# Tuning a minibinder against a Pleosporales ABM domain-containing protein

The target is an ABM domain-containing protein from Pleosporales.

Target sequence: MADSAEHVTLWCILVPCLGKEDNLREALLDLAKTVKEVESECLEYQVIESNRTPDGMPKTSFYLLERWTNESALEKHSKRDWLAIHHNLLSTEQLLVGEESIQPVKIIGGFGARSIVEAANSSN

Starting binder: MDEVKAIEIEGNVIELELENEEERHRFARRFHRFLIRLAASDKHHGIMGYFKFWFSYGNRLIFDAYDEEGARKFLKYLLEFLQ

Predicted structure:
């Protein structure tokens, strides 16, 4: 249950205000770089951009896939000064429509990336 | 310095004037990135706790600190960023 295999995974949604898409993109990438450099308990931090609605209309949205070693790691992240500074930027520059949506999720199966070795073995 | 037109200080309030709103957005992002890097390097803690308000409108950024020490510390980092 609290074994090393139970990582905490978050799915986050950020919708930029009209005209703020580039500013939000750069802010998210800046934070991701900092997290990579100084938060070793963050196992995955992907910034994902969509430029169309499901029915094909132009609209930019950003998503984060975050994976942390455990709840304690996420708790520590939530209290970092650099996250507070990042949130201040989002607020003072009015980058978001509404608030960031943060949803705990679980990866219940599937695979992440197929390796060359794995693909070769499976083709017997 | 060429991106900040004026710095005005009155009591605990520091006000920056930028060329226009677009330059304010750009300046704000770059300055927040600087502060993030400073915090990540363990050289700074709790800067967001020095202010009652940090907000912006038009071509201006406004920082309203709780006290003179908070304002002075923020100004120090602001001037460091600008050099």
């Amino acid at each position: 249950m609290a074994d090393s295999a139970e990582h905490v995974t978050l799915w986050c949604i950020l919708v930029p205000c009209l005209g703020k898409e580039d500013n939000l993109r750069e802010a998210l990438l800046d934070l991701a770089k900092t997290v990579k450099e100084v938060e070793s308990e963050c196992l995955e931090y992907q910034v994902i951009e969509s430029n169309r609605t499901p029915d094909g209309m132009p609209k930019t949205s950003f998503y984060l896939l975050e994976r942390w070693t455990n709840e304690s790691a996420l708790e520590k992240h939530s209290k970092r000064d650099w996250l507070a500074i990042h949130h201040n930027l989002l607020s003072t520059e009015q980058l978001l429509v509404g608030e960031e949506s943060i949803q705990p999720v679980k990866i219940i199966g599937g695979f992440g990336a197929r390796s060359i070795v794995e693909a070769a073995n499976s083709s017997n | 310095m060429d991106e900040v037109k004026a710095i005005e200080i009155e009591g605990n309030v520091i006000e920056l004037e930028l060329e226009n709103e677009e330059e304010r957005h750009r300046f704000a992002r770059r300055f927040h990135r600087f502060l993030i890097r400073l915090a990540a390097s363990d050289k700074h803690h709790g800067i967001m706790g020095y202010f009652k308000f940090w907000f912006s409108y038009g071509n201006r950024l406004i920082f309203d600190a709780y006290d003179e020490e908070g304002a002075r510390k923020f100004l120090k980092y602001l001037l460091e960023f600008l050099q």

All structures and outcomes here come from computation, and none from experiment.

## Trial 1

What does His25Tyr/Gly46Asn/Trp54Met do to the starting binder? It is predicted to improve binding, and the result becomes the template for further replacements. On the binder's first helix, His25 hydrogen-bonds to target Glu93; Tyr25 instead packs against Glu93 and Asn23 and hydrogen-bonds to Glu26. Strand residue Met54 gives up tryptophan's contact with target Asn88 but adds a backbone hydrogen bond to Thr92. Loop position 46 keeps its backbone bond to target Asp81. The tyrosine's longer reach may help, though its share cannot be separated.

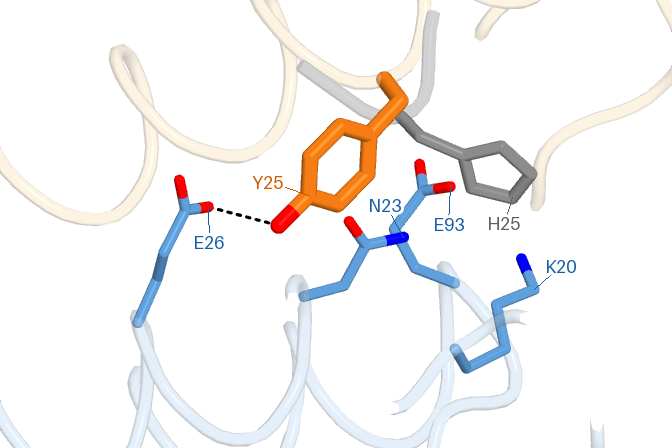
His25Tyr near target Asn23, Glu26 and Glu93, with the old side chain gray, the new one orange and target residues blue. Only one of the repeated predictions is pictured each time, with dashes for its possible hydrogen bonds; the discussion ignores those that don't recur across predictions.

## Trial 2

How does Tyr57Glu/Phe63Ile fare in the binder's strands? The pair is predicted to be beneficial and is carried forward. Neither position touches the target steadily, before or after, so contacts do not explain the gain.

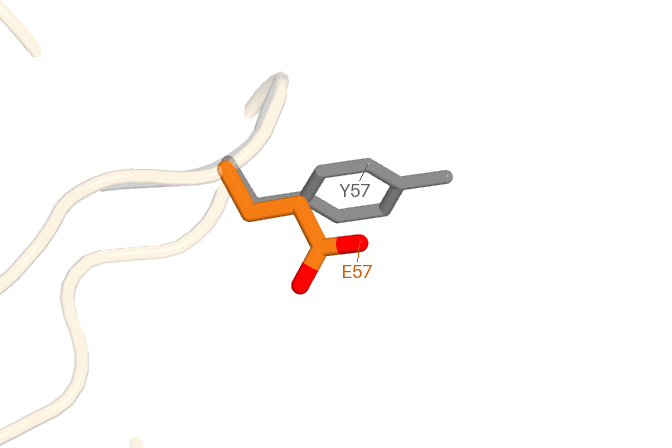
Tyr57Glu, with no target residue close enough to draw.

## Trial 3

What follows from Arg24Lys/Tyr25Ser/Ile36Tyr/Ala40Trp, all on the first helix? Predicted affinity is far lower, and no reliable binding arrangement emerges. In the template, Arg24 forms a salt bridge with target Glu93, while Ile36 and Ala40 lie against target Trp82. Large rings may crowd that patch, and serine probably cannot span Tyr25's contacts.

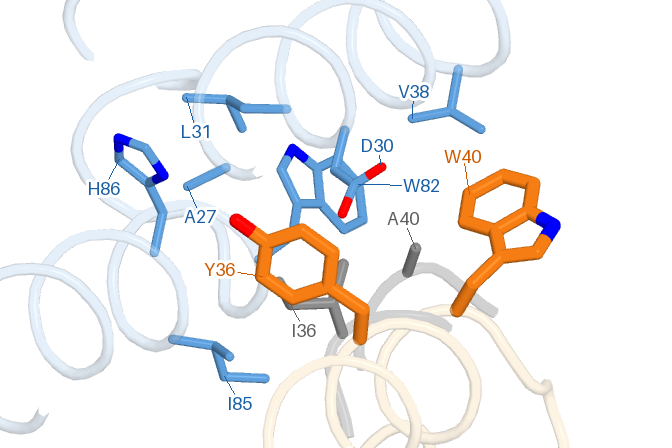
Ile36Tyr/Ala40Trp near target Val38, Trp82, Ile85 and His86.

## Trial 4

Does Arg33Gln/Met48Ile/Phe51Tyr suit the target? The set is expected to hurt badly. On the helix, uncharged Gln33 loses arginine's salt bridge to target Asp30. In the loop, Ile48 trades methionine's contact with target Asn88 for one with Asp81. Tyr51 hydrogen-bonds to Asn88, but binder His32 stops doing so, so the new bond may only displace an existing one.

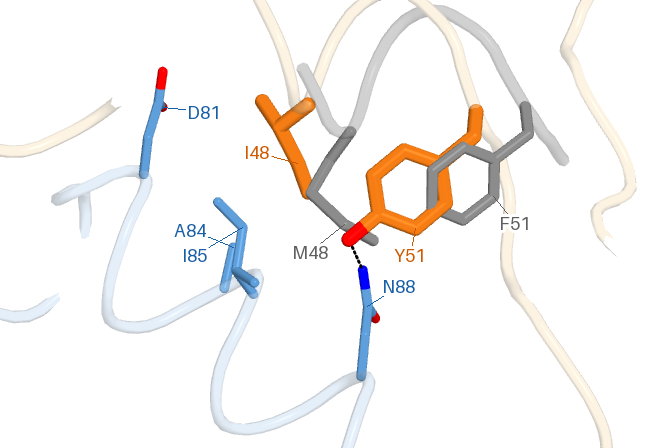
Met48Ile/Phe51Tyr beside target Asp81, Ala84, Ile85 and Asn88.

## Trial 5

How does the helix respond to Arg29Glu/Arg33Met/Ala39Met? The design underperforms severely in silico and cannot be placed on the target with confidence. The template's Arg29 and Arg33 pair with target Glu26 and Asp30, so reversing one charge and removing the other plausibly spoils that match. Methionine may also be too large where Ala39 meets target Asp81 and Trp82.

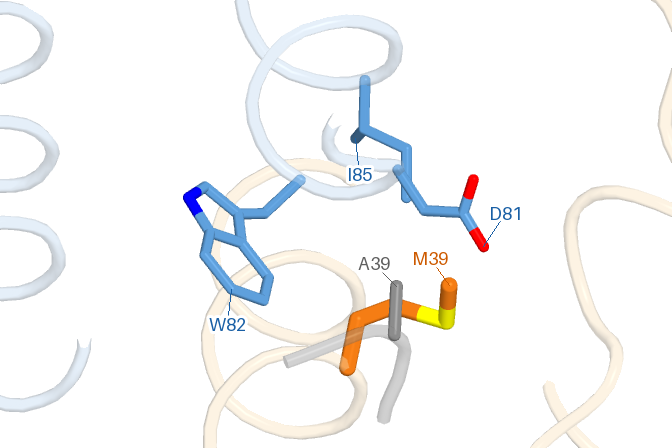
Ala39Met near target Asp81, Trp82 and Ile85.

## Trial 6

What about Arg37Gln/Ala40Gly/Asn46Ser? These replacements are predicted to be strongly deleterious. Position 37 has no steady partner either way, and position 46 only grazes target Asp81. The clearest loss is at position 40, where glycine lacks the methyl group that rests on target Trp82. Glycine may also loosen the helix.

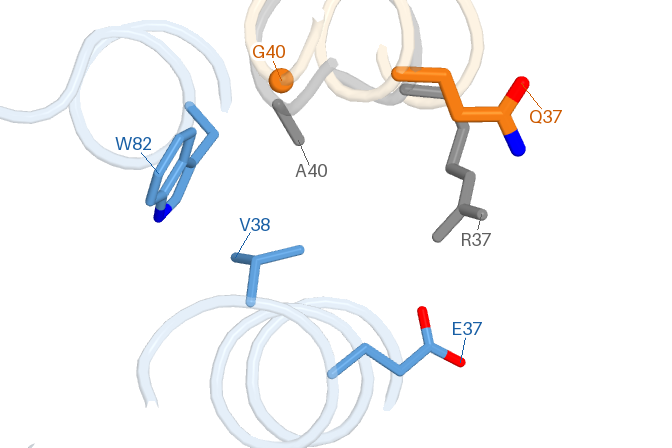
Arg37Gln/Ala40Gly near target Glu37, Val38 and Trp82.

## Trial 7

Where does Ala28Ile/Ala39Tyr/Leu61Val lead? It is predicted to impair binding greatly. Ile28 still touches target Glu93, and strand position 61 loses only a faint contact. Tyr39, however, lies against target Asp81 and Ile85 and no longer against Trp82. Binder Ala40 loses Trp82 too, suggesting that the ring pushes this end of the helix out of place.

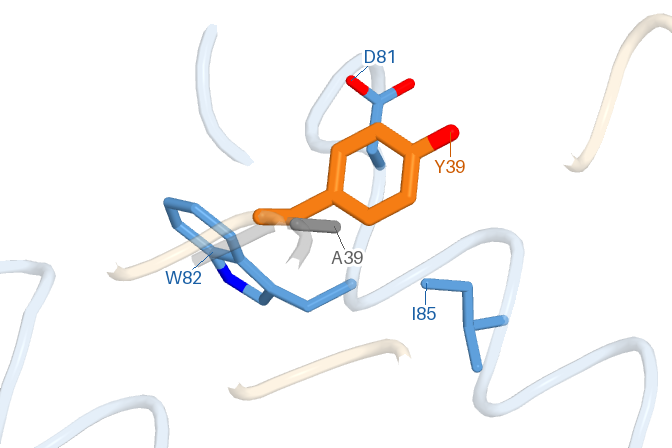
Ala39Tyr beside target Asp81, Trp82 and Ile85.

## Trial 8

What is the effect of Asn46Gln/Met54Leu? Predicted affinity is much lower. Position 46 stays marginal, but Leu54 loses methionine's packing on target Thr92, and its backbone hydrogen bond moves to Asn88. Binder Ala28, His32 and Ile47 also shed contacts. Branched leucine may seat the strand differently from flexible methionine.

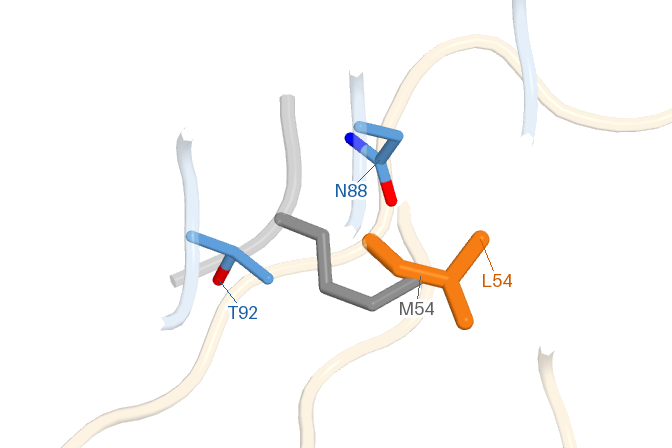
Met54Leu next to target Asn88 and Thr92.

## Trial 9

How does Ile36Val/Ala40Gly/Phe51Met/Phe55Trp compare with the template? It underperforms by a wide margin in silico. Val36 gains target Thr34 but loses His86, and Gly40 only brushes Trp82. Met51 scarcely reaches target Asn88, where phenylalanine packs, and strand position 55 remains peripheral. Thinner packing at both Trp82 and Asn88 is a likely cause.

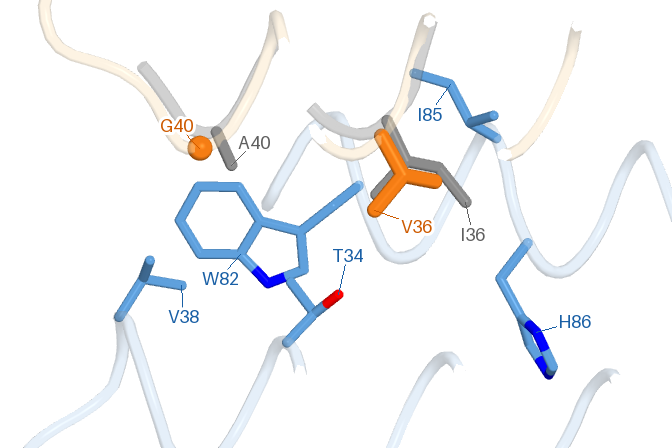
Ile36Val/Ala40Gly near target Thr34, Val38, Trp82, Ile85 and His86.

## Trial 10

And Arg24His/Ile36Val/Arg37Phe/Phe55Tyr? This combination is expected to hurt considerably. His24 offers target Glu93 a hydrogen bond in place of a salt bridge, and the shorter Val36 again misses target His86. Neither new aromatic ring finds a firm partner, so little seems to offset those losses.

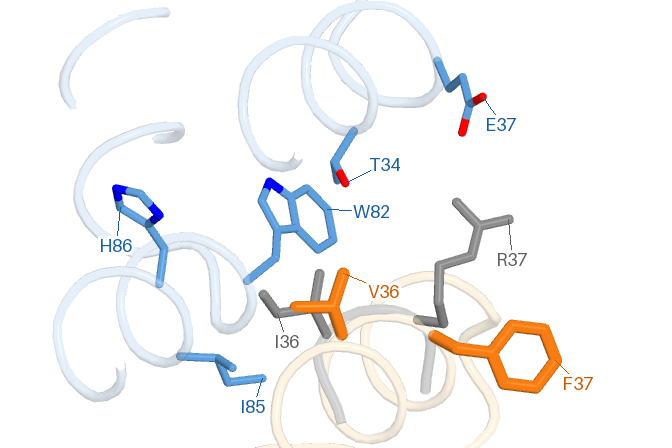
Ile36Val/Arg37Phe near target Glu37, Trp82, Ile85 and His86.

## Trial 11

What does Lys5Leu/Ala28Val change? It is predicted to be neutral, and the template stays as it is. Position 5, in the first strand, has no steady target contact. Valine at 28 rests on target Glu93 as alanine does, suggesting room for either.

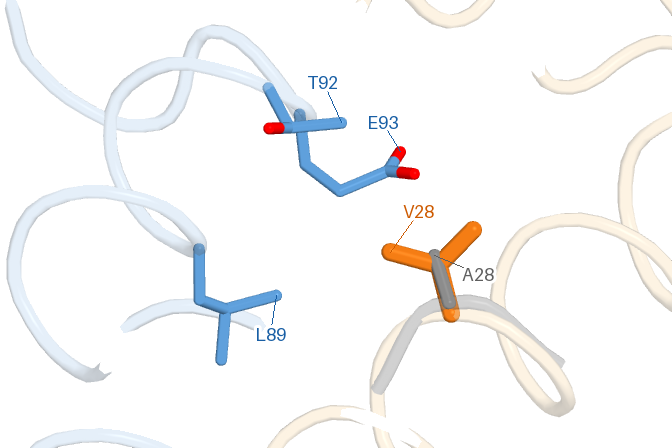
Ala28Val near target Leu89, Thr92 and Glu93.

## Trial 12

How does the interface take Ile36Thr/Met48Leu? Binding is predicted to be greatly impaired. Thr36 touches only target Thr34, abandoning Trp82, Ile85 and His86; a small polar side chain is probably a poor match for that largely nonpolar patch. Leu48 keeps target Ile85 but exchanges Ala84 and Asn88 for Asp81, recalling the shift with isoleucine.

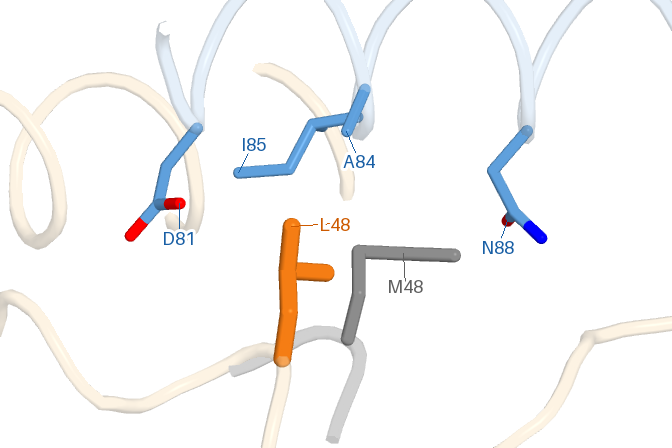
Met48Leu beside target Asp81, Ala84, Ile85 and Asn88.

## Trial 13

What happens with Ala40Asp/Asn46Thr/Phe51Met/Leu61Ile? The set is predicted to be highly deleterious, and the model gives no trustworthy complex. Aspartate would put a charge where Ala40 meets target Trp82, which could be costly, although Phe51's packing on target Asn88 is also at stake.

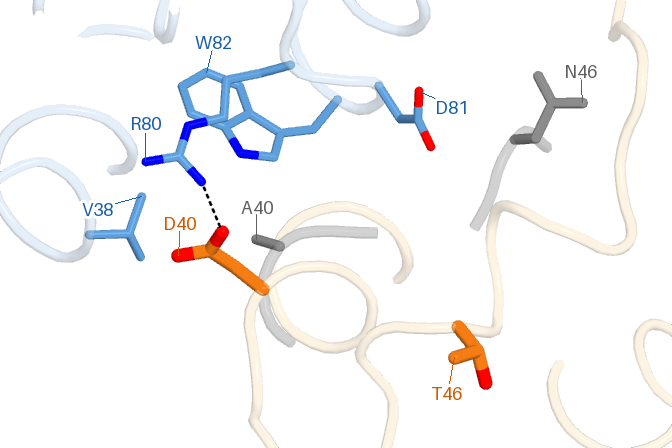
Ala40Asp/Asn46Thr near target Val38, Arg80, Asp81 and Trp82.

## Trial 14

What comes of Ala28Val/Ala40Ile/His44Glu/His45Ser? Predicted affinity is higher, and this becomes the template. Ile40 keeps target Trp82 and also reaches Val38, plausibly filling that hydrophobic patch better. Val28 still touches target Glu93, and loop residues Glu44 and Ser45 have no steady partners. Binder Ser56 now bonds backbone to backbone with target Thr92. Ile40 is an appealing explanation, but it is not tested alone.

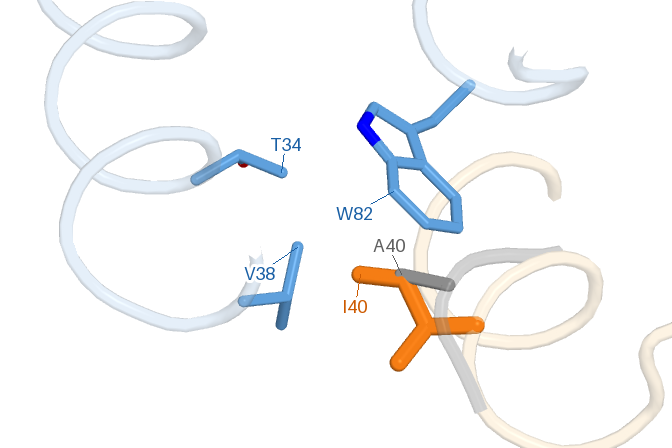
Ala40Ile near target Thr34, Val38 and Trp82.

## Trial 15

How does Tyr25His/His32Phe/Ile40Ala fare? It is expected to hurt. His25 hydrogen-bonds to target Glu93 but gives up tyrosine's links to Asn23 and Glu26. In mid-helix, Phe32 packs on target Ile85, Asn88 and Leu89 as histidine does, yet cannot hydrogen-bond to Asn88. Ala40 still touches target Val38 and Trp82, so the lost polar contacts are the more visible cost.

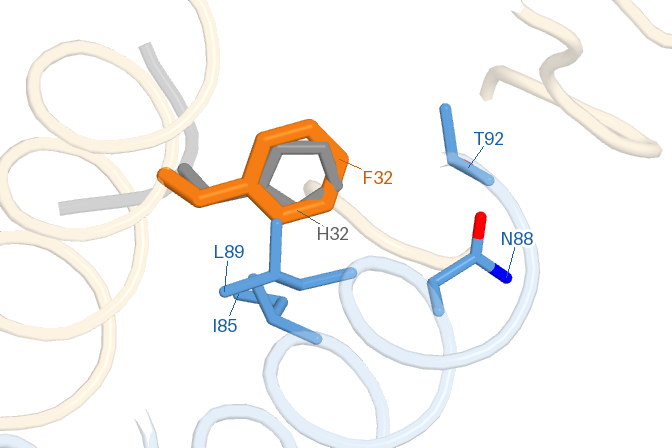
His32Phe beside target Ile85, Asn88, Leu89 and Thr92.

## Trial 16

Does Arg29Met/Ile36Phe/Phe51Ser shift the balance? The design underperforms the template in silico. Phe36 touches more of the target, adding Asp30 and His86, but Met29 cannot form arginine's salt bridges to Glu26 and Asp30, and Ser51 loses Asn88. Extra packing apparently does not make up for these losses.

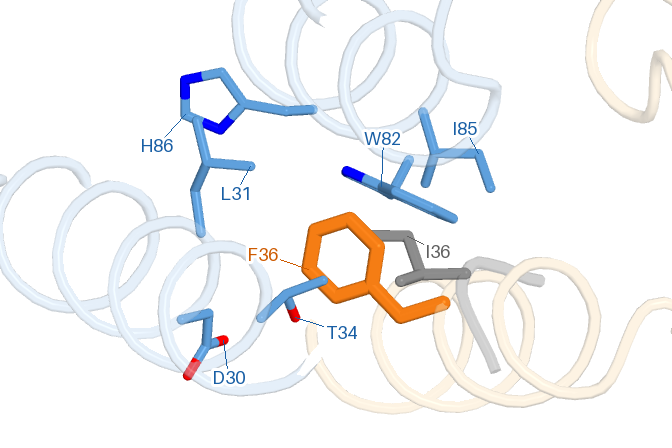
Ile36Phe near target Asp30, Trp82, Ile85 and His86.

## Trial 17

What does Arg29Glu/Arg37Asn/Met54Asp/Leu61His bring? It is predicted to impair binding. Glu29 sits close to target Glu26 and Asp30, likely turning attraction into repulsion. Asn37 loses the salt bridge that Arg37 makes with target Glu37 in this template. His61 now packs on target Thr92, but Asp54 hardly reaches it.

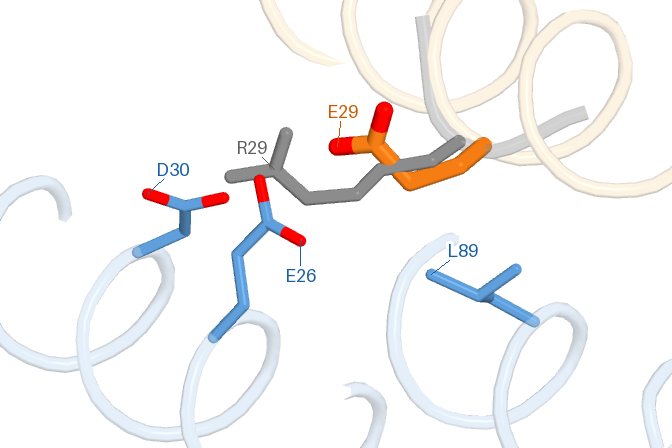
Arg29Glu facing target Glu26, Asp30 and Leu89.

## Trial 18

What does Val28Ala/Arg37Lys do? Predicted affinity is about the same, so the template is kept. Alanine still contacts target Glu93. Lys37 drops the salt bridge to target Glu37, which suggests that this pairing contributes little.

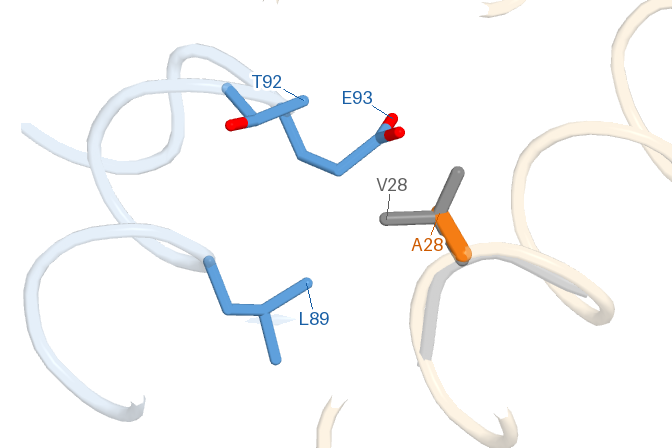
Val28Ala near target Leu89, Thr92 and Glu93.

## The resulting design

The best design overall comes from trial 14 and includes the replacements of trials 1 and 2. It far outperforms the starting binder in silico, with a confidently modelled interface.

Final binder: MDEVKAIEIEGNVIELELENEEERYRFVRRFHRFLIRLAISDKESNIMGYFKFMFSEGNRLIIDAYDEEGARKFLKYLLEFLQ

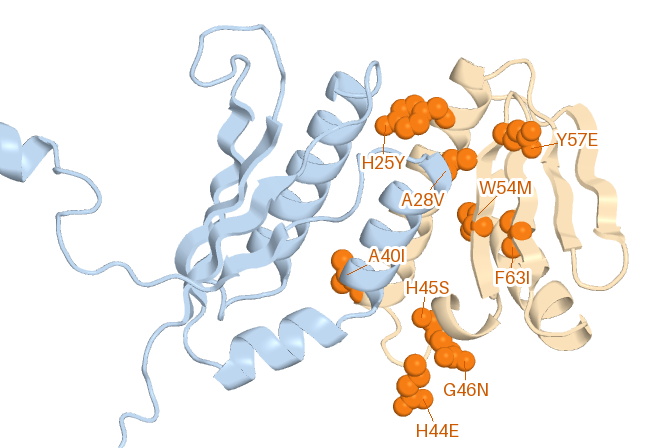
The final complex, with the target pale blue, the binder pale orange and side chains that differ from the start as orange spheres.

## What this target wants

The predictions favor a helix that matches an acidic patch at one end and a hydrophobic patch at the other, although these preferences are inferred from grouped replacements. At the acidic end, they favor binder Arg24 facing target Glu93, Arg29 facing Glu26 and Asp30, and Tyr25 spanning Asn23, Glu26 and Glu93. Both designs that remove Arg33 do poorly. In the middle, binder His32 supplies both packing and a hydrogen bond to target Asn88.

At the hydrophobic end, medium-sized aliphatic side chains are favored: binder Leu35, Ile36 and Ile40 cover target Ile85, Trp82 and Val38, with a small alanine at 39. Alongside the helix, binder Ile47, Met48 and Phe51 cover target Ala84, Ile85 and Asn88, while Met54 and Ser56 hold the strand against Thr92. Binder position 28 appears to accept alanine or valine, and 37 arginine or lysine.

On the binder, the predictions argue against an acid at 29, smaller or aromatic residues at 36, bulk at 39, glycine, aspartate or tryptophan at 40, and branched substitutes for the methionines at 48 and 54.